Variants of a minibinder against the molybdopterin synthase sulfur carrier subunit

The target was the molybdopterin synthase sulfur carrier subunit from Leeuwenhoekiella.

Target sequence: MLIRPKLWLKYKRLFNMEVTLKYFGQLVDVMGSHEEIRSIKAQNTQELLEHLQAQYAISHIPFQLAINQKLVDAEENVKLNEGDVVALLPPYAGG

Starting binder sequence: SDYFNPDLPYAERQRRRRAHFQGRFYRMVRRGASEAELDRLMRRYFAVLARIRREELARRAAQ

Backbone model:
């Protein structure tokens, strides 16, 4: 069934999802916590990264994502699901 | 509704909440529900979400 565009715009927040964000290394100091639960409209890792980097002034801090303890390659765009645990991991050995 | 079951893991409670309310939304739209009815669904959705999140945050704070 197609959702009419006007109805979609009004009710799209029903399709946001809850994720847990876990912060590591210097991100803990920037974000002020080790973890938080967040309602997100991002549907995949690329959208999530764009949002986080724009909102929190962390664009100068390189980091990788892990989804439920599984690393995401920089070139991958992985779908996010309700209840996912997303870890933001600054590079450890690469510098 | 199973998403209030405190024995379920947090992620599972939220997955069940999401599935329940999205399913109801699609069925209501298909049946021609009014915007007033859909607005009530939306308010209940956020109330349920807030309750599950609040219970989880309290659980984490107690650890």
């Amino acid at each position: 069934m197609l959702i009419r565009p006007k109805l979609w715009l009004k009710y799209k927040r029903l399709f946001n999802m809850e994720v847990t964000l876990k912060y590591f290394g210097q991100l803990v100091d920037v974000m002020g916590s080790h973890e938080e639960i967040r309602s997100i409209k991002a549907q995949n890792t690329q959208e999530l990264l764009e949002h986080l980097q724009a909102q929190y002034a962390i664009s100068h801090i390189p980091f990788q994502l892990a989804i439920n303890q599984k690393l995401v390659d920089a070139e991958e765009n992985v779908k996010l699901n309700e209840g996912d645990v997303v870890a933001l991991l600054p590079p450890y050995a690469g510098g | 509704s199973d998403y209030f079951n405190p024995d379920l893991p947090y992620a599972e409670r939220q997955r069940r909440r999401r599935a329940h309310f999205q399913g109801r939304f699609y069925r209501m739209v298909r049946r021609g529900a009014s915007e007033a009815e859909l607005d009530r669904l939306m308010r209940r959705y956020f109330a349920v979400l807030a309750r599950i999140r609040r219970e989880e945050l309290a659980r984490r704070a107690a650890q």

All structures and effects on binding were computed predictions, not measurements.

1. The first design combined Q22Y in helix 1 with D39F in helix 2. The binder's Gln22 had hydrogen-bonded to the backbone of target Leu14 and touched Phe15, while its Asp39 had formed a salt bridge with target Lys10 and a hydrogen bond with Tyr11. The pair was predicted to impair binding severely, so the starting binder remained the current lead. No reliable complex emerged. Two large rings probably fitted these polar sites poorly, although their effects could not be separated.

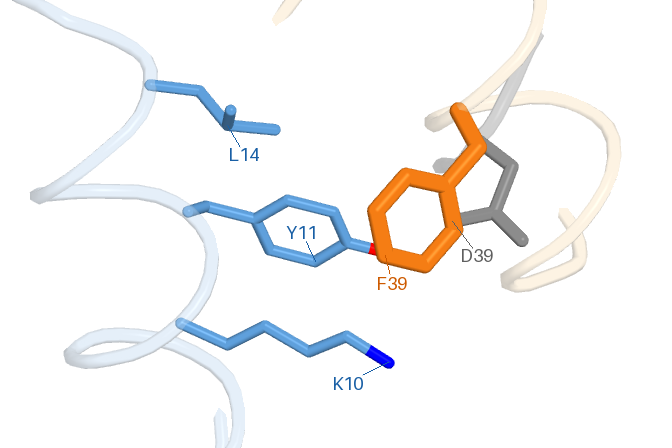
D39F, with the old side chain in gray, the new one in orange and target Lys10, Tyr11 and Leu14 in blue. Each close-up shows one of several predicted models, with close polar atoms joined by dashes; the discussion ignores those that don't recur across predictions.

2. V29I in helix 1 was paired with Y45R in helix 2. Val29 had touched target Leu7, and Tyr45 had rested against target Leu14 and hydrogen-bonded to its backbone. This design was predicted to bind better and became the current lead. Ile29 only grazed target Leu2 and Leu7, and Arg45 touched target Leu14 without the hydrogen bond. Elsewhere, binder Tyr10 and Gln14 gained hydrogen bonds to target Glu18, while binder Arg17 lost its salt bridge to target Glu82. This rearrangement may have helped, but neither change could be credited alone.

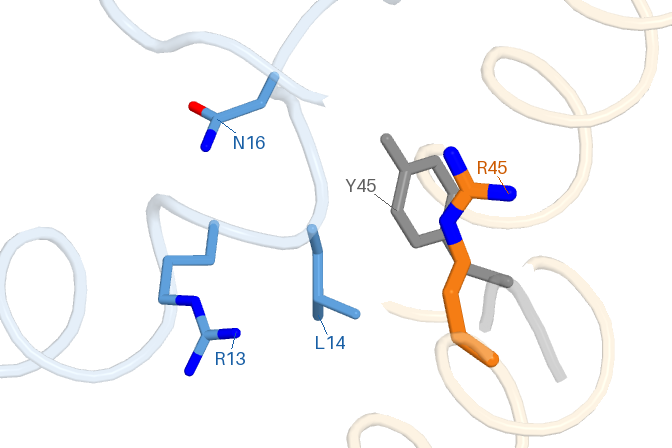
Y45R beside target Arg13, Leu14 and Asn16.

3. R53Y replaced a helix 2 arginine that had lain against target Glu18 and Ile37, with a salt bridge to Glu18 and a hydrogen bond to Ser39. The design was predicted to bind far worse than the current lead. Its position on the target was uncertain, but a likely cause was that neutral tyrosine could not pair with the glutamate's charge.

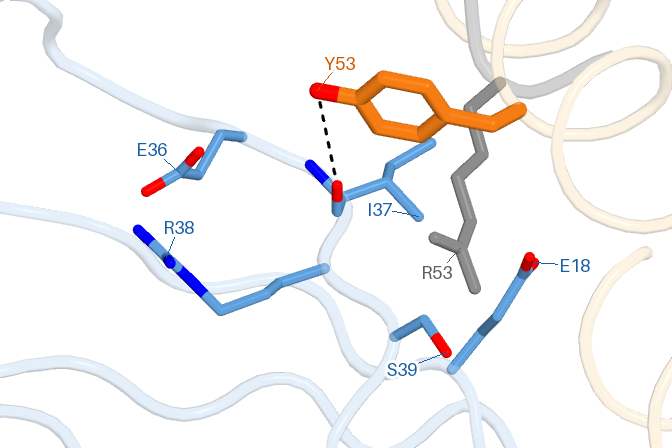
R53Y with target Glu18, Ile37 and Ser39.

4. Near the end of helix 2, R60D reversed a charge. Arg60 had formed a salt bridge with target Glu35, hydrogen-bonded to Thr20 and touched Ile37. The change was predicted to impair binding greatly, and no dependable arrangement was found. Aspartate was probably too short to reach the same partners and may have repelled the target's glutamate.

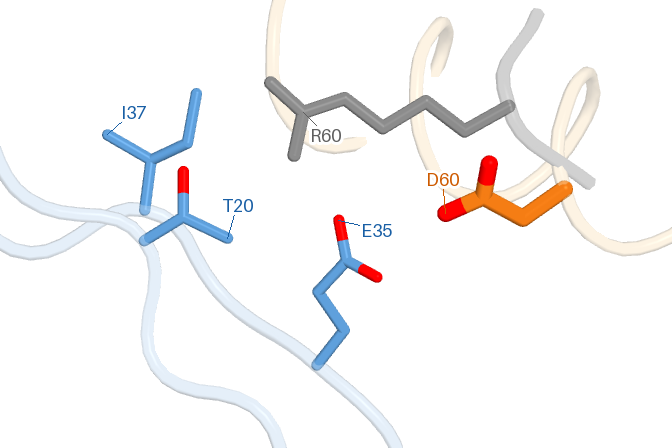
R60D near target Thr20, Glu35 and Ile37.

5. R53V put a small, branched side chain in place of the arginine that had engaged target Glu18, Ile37 and Ser39. The resulting design was predicted to bind much worse. The binder shifted, with Val53 touching target Thr20 and Ile37, and binder Tyr10 leaving target Glu18 and Ile37 for Gly83. Nonpolar contact apparently could not replace the arginine's charge and reach.

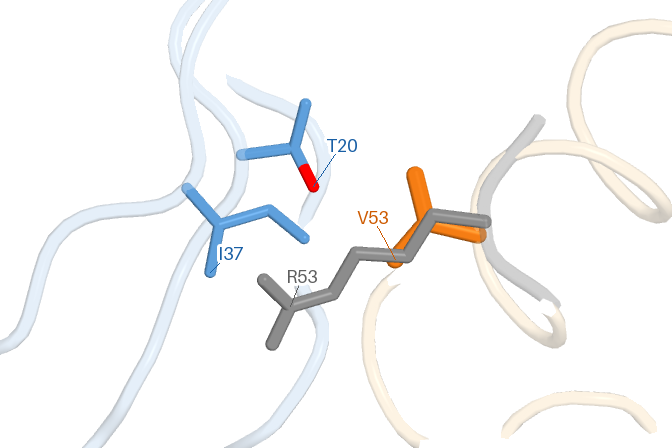
R53V with target Thr20 and Ile37, the old binder overlaid on the new pose.

6. E35W altered the start of helix 2, where the binder's Glu35 had made a salt bridge with target Lys10 and, through its backbone, a hydrogen bond with Tyr11. Tryptophan was predicted to impair binding sharply, and the binder could not be placed with confidence. The lost charge pair was a plausible cause, perhaps compounded by the ring's bulk.

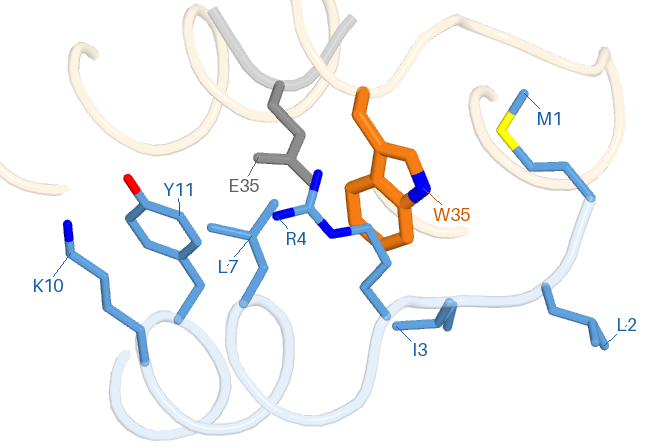
E35W among target residues including Leu7, Lys10 and Tyr11.

7. F25V shrank a helix 1 side chain that had contacted target Tyr11, Leu14 and Phe15. It was predicted to improve binding and joined V29I and Y45R in the current lead. Val25 touched target Trp8, Tyr11 and Phe15, and binder Gln22 and Tyr26 also reached that tryptophan, although binder Asp39 lost its salt bridge to target Lys10. The smaller residue probably left room for the tryptophan to settle against helix 1 while keeping the site hydrophobic.

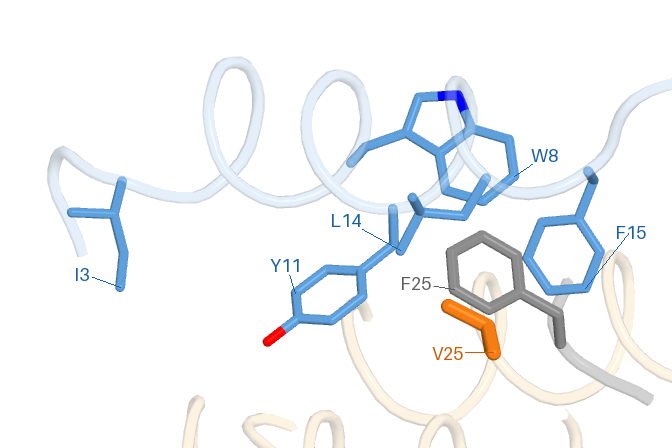
F25V with target Trp8, Tyr11, Leu14 and Phe15.

8. R53Y was made in the updated lead, where Arg53 had touched target Ile37 and formed a salt bridge with Glu18. This design was predicted to bind far worse and gave no trustworthy complex. The same result in two backgrounds suggested that the site needed a long, positively charged side chain.

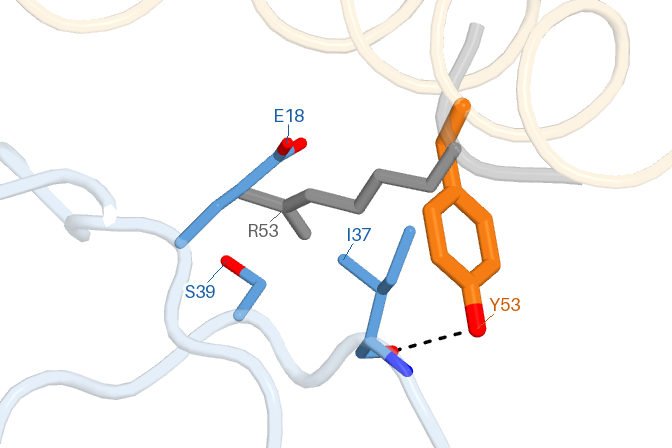
R53Y beside target Glu18, Ile37 and Ser39.

9. Y26F in helix 1 accompanied L57K in helix 2. Tyr26 had leaned on target Trp8, and Leu57 on target Glu35 and Ile37. Together the changes were predicted to impair binding heavily. Phe26 kept the tryptophan contact, and Lys57 touched target Ile37 and hydrogen-bonded to its backbone. However, binder Gln22 parted from target Trp8, and binder Val25 from target Tyr11. Looser packing around these rings may have outweighed the new bond, though the share of each change was unresolved.

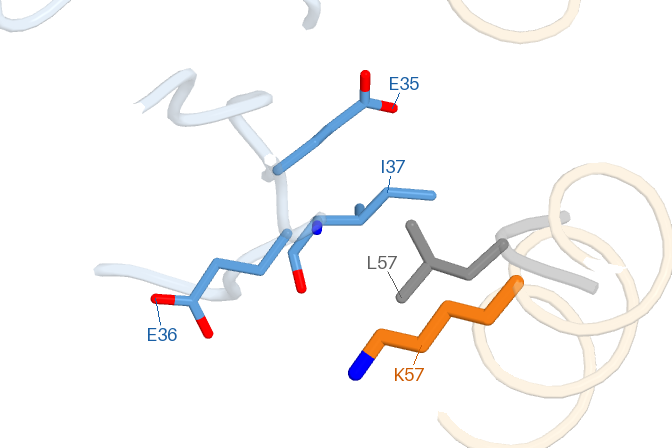
L57K near target Glu35, Glu36 and Ile37.

10. E35M removed the charge from binder Glu35, which had touched target Leu7, paired with Lys10 and made a backbone hydrogen bond to Tyr11. With methionine, the design was predicted to bind much worse, and its placement was unreliable. Because methionine is flexible and near glutamate in size, the missing charge seemed a better explanation than bulk for both this result and that of E35W.

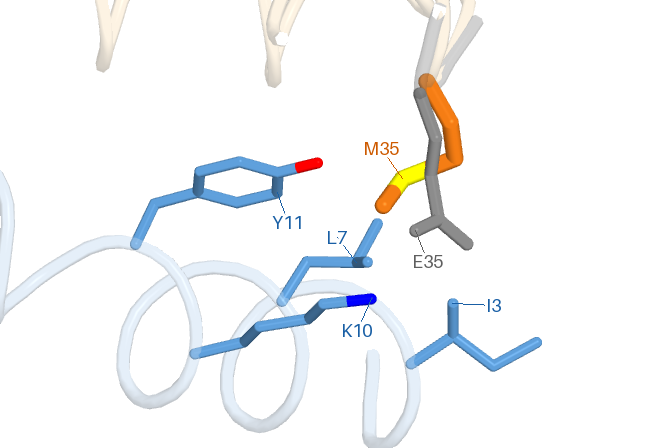
E35M with target Ile3, Leu7, Lys10 and Tyr11.

11. L57R replaced the helix 2 leucine that had lain against target Glu35 and Ile37. This single change was predicted to impair binding severely. Arg57 hydrogen-bonded to the backbone of target Ile37 but did not retain the leucine's packing, and binder Tyr10 also lost contact with that isoleucine. In line with the lysine design, the position appeared to suit a compact hydrophobic residue better than a long, charged one.

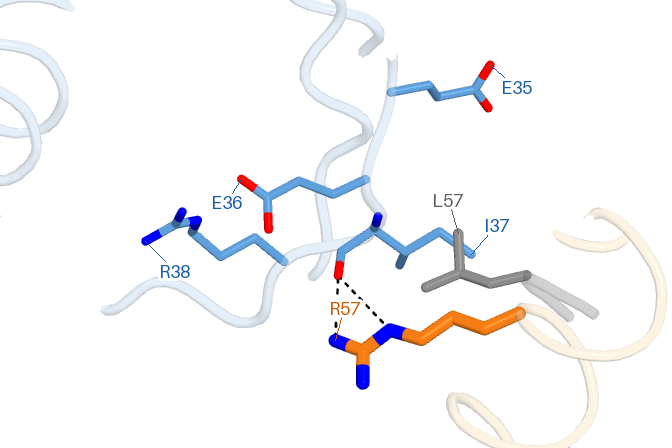
L57R alongside target Glu35, Glu36, Ile37 and Arg38.

12. Q22E introduced a negative charge into helix 1, where Gln22 had touched target Trp8 and Phe15. The design was predicted to bind worse than the current lead. Glu22 kept only the phenylalanine contact, while binder Val25 lost target Tyr11 and binder Arg45 lost target Phe15. The cost may have come from this looser packing more than from the charge itself.

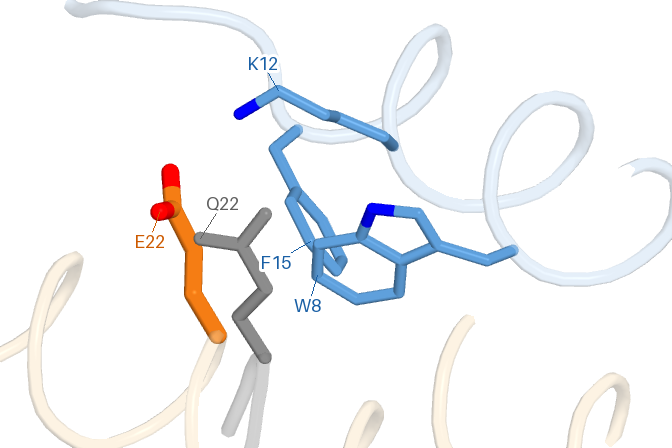
Q22E with target Trp8, Lys12 and Phe15.

13. A11T and Q14I were combined early in helix 1. Ala11 had brushed target Glu82 and Gly83, and Gln14 had hydrogen-bonded to target Glu18. The two changes were predicted to impair binding greatly, leaving no credible model of the complex. Isoleucine could not supply that hydrogen bond, and two beta-branched residues may have strained the helix, but neither was tested separately.

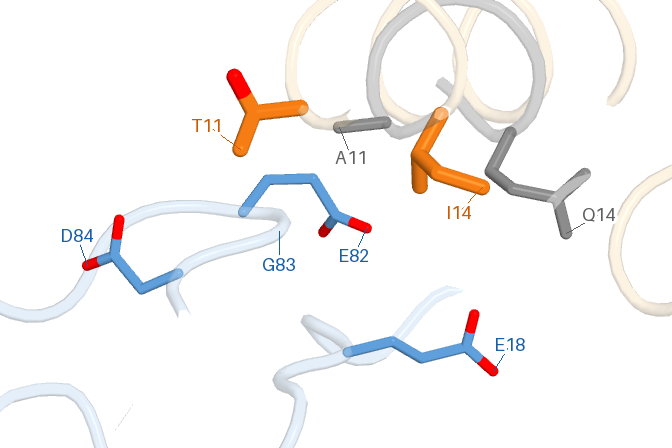
Q14I and A11T near target Glu18, Glu82, Gly83 and Asp84.

14. Y26L and D39E changed one residue in each helix. Tyr26 had contacted target Trp8, and Asp39 had hydrogen-bonded to target Tyr11. The design was predicted to bind far worse, and its new contacts could not be assigned reliably. Leucine may have matched the tryptophan less well than a ring, or the longer acid may have misplaced the hydrogen bond.

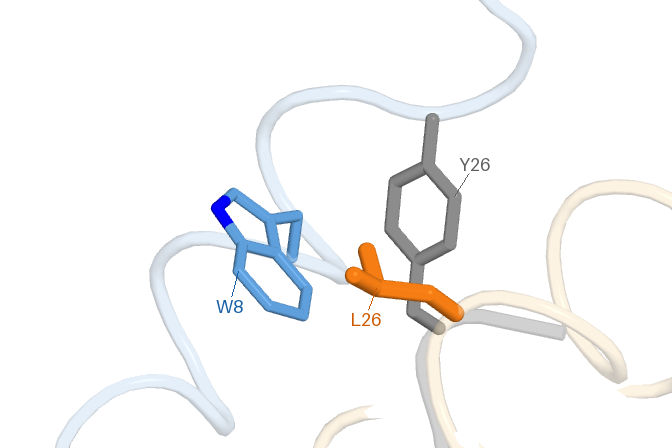
Y26L beside target Trp8.

15. R45Y returned a helix 2 position to its starting residue, replacing an arginine that had touched target Phe15. The change was predicted to improve binding, and this design became the current lead. Tyr45 touched the same phenylalanine, so the contacts did not explain the gain, although an aromatic ring may have been its better partner. The result hinted that V29I had supplied the benefit in design 2, with the caveat that position 25 had since changed.

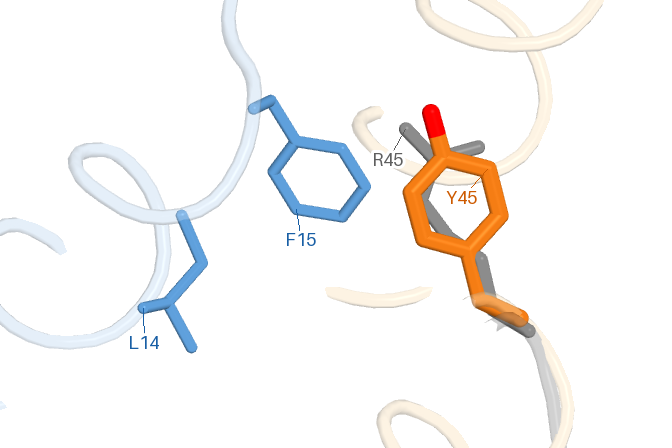
R45Y with target Leu14 and Phe15.

16. Q22E was then made in the binder carrying Tyr45, where Gln22 had still contacted target Trp8 and Phe15. Predicted binding was essentially unchanged, and the current lead kept its glutamine. Unlike in design 12, Glu22 retained both aromatic contacts. The charge therefore seemed tolerable when the packing survived, which may have depended on the residue at binder position 45.

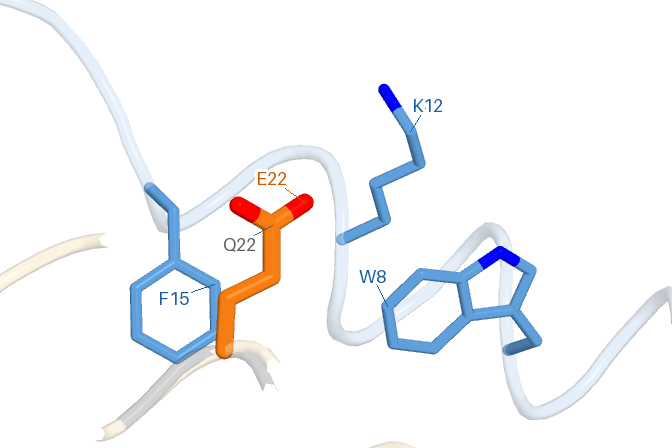
Q22E beside target Trp8, Lys12 and Phe15.

17. F21Y and I29G both lay in helix 1. Phe21 had touched target Phe15, while Ile29 had by now nestled among target Arg4, Leu7 and Trp8, its backbone hydrogen-bonded to the arginine. This combination was predicted to bind much worse. Neither new residue held a consistent contact, and binder Ala33 lost its hydrogen bond to target Arg4. Glycine probably left a hydrophobic gap and loosened the helix, though the added hydroxyl at position 21 may also have contributed.

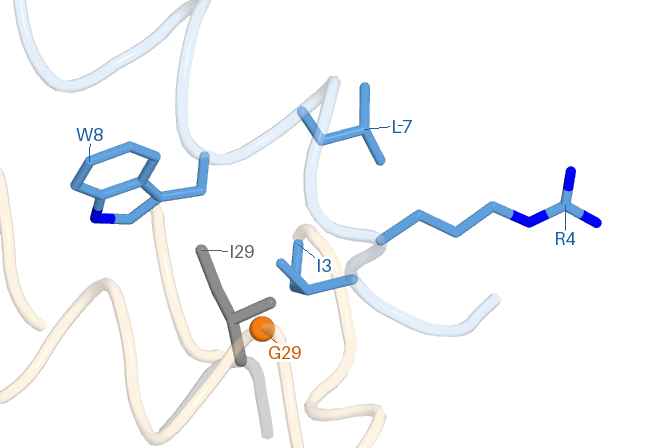
I29G with target Ile3, Arg4, Leu7 and Trp8.

18. I29Y and R30E altered neighbors late in helix 1. Ile29 had contacted target Arg4, Leu7 and Trp8, whereas Arg30 had only skimmed target Met1 and Ile3. The pair was predicted to impair binding markedly. Tyr29 touched target Met1 instead, Glu30 had no stable partner, and binder Arg18 and Phe21 both lost target Phe15. Tyrosine may have been too large for the isoleucine's site, but an effect of the charge reversal could not be excluded.

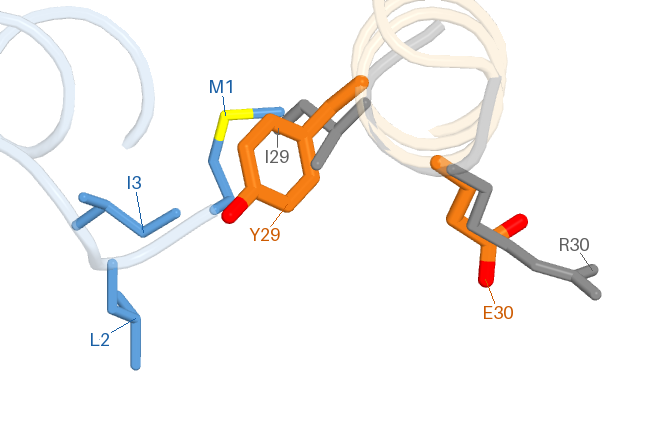
I29Y and R30E with target Met1, Leu2 and Ile3, the old binder overlaid on the new pose.

19. A33W, in the loop between the helices, was combined with R53F in helix 2. The backbone of Ala33 had hydrogen-bonded to target Arg4, and Arg53 had engaged target Glu18, Ile37 and Ser39. The design was predicted to bind far worse, with no well-defined position on the target. Loss of the arginine's salt bridge fitted the other changes at position 53, while the tryptophan's own effect remained unknown.

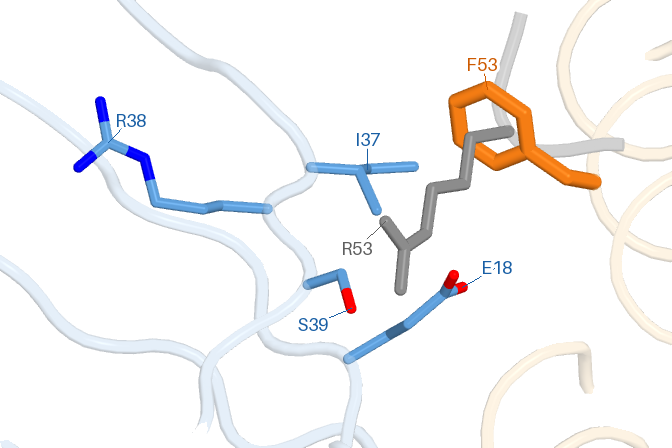
R53F near target Glu18, Ile37, Arg38 and Ser39.

The best design overall was design 15. It differed from the starting binder only by F25V and V29I and was predicted to bind far better, with a confidently modelled interface.

Final binder sequence: SDYFNPDLPYAERQRRRRAHFQGRVYRMIRRGASEAELDRLMRRYFAVLARIRREELARRAAQ

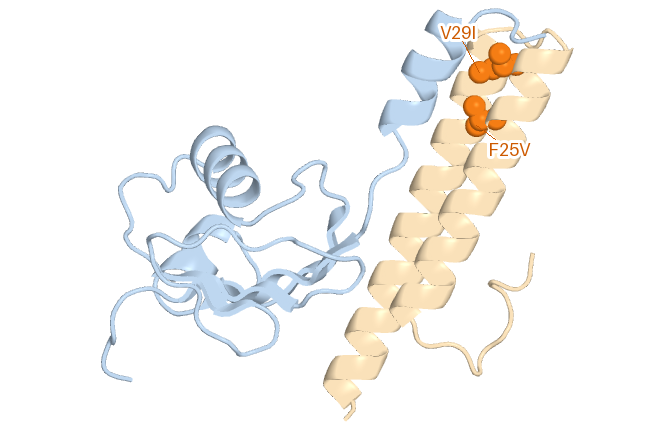
The whole final complex, with the target in pale blue, the binder in pale orange and the F25V and V29I side chains as orange spheres.

The predictions favored a close hydrophobic fit against the target helix bearing Leu7, Trp8, Tyr11 and Leu14, and against the adjoining Phe15. On the binder, this meant a small valine at 25, isoleucine at 29 and tyrosine rather than arginine at 45, supported by Phe21, Gln22, Tyr26, Leu38 and Met42. Along the target's strands, they favored leucine at binder position 57, against target Ile37.

They also favored complementary charges along helix 2: binder Glu35 with target Lys10, binder Arg53 with target Glu18, and binder Arg60 with target Glu35. The best design further retained hydrogen bonds from binder Tyr10 and Gln14 to target Glu18 and from binder Asp39 to target Tyr11, and a salt bridge from binder Arg18 to target Glu82, none tested in isolation.

The predictions weighed most clearly against neutralizing or reversing the charges at binder positions 35, 53 and 60, and against a long, basic residue at 57. Glutamate at 22 offered no predicted benefit. Glycine or tyrosine at 29 and aromatic rings at 22 and 39 also appeared unfavorable, though that evidence came only from paired changes.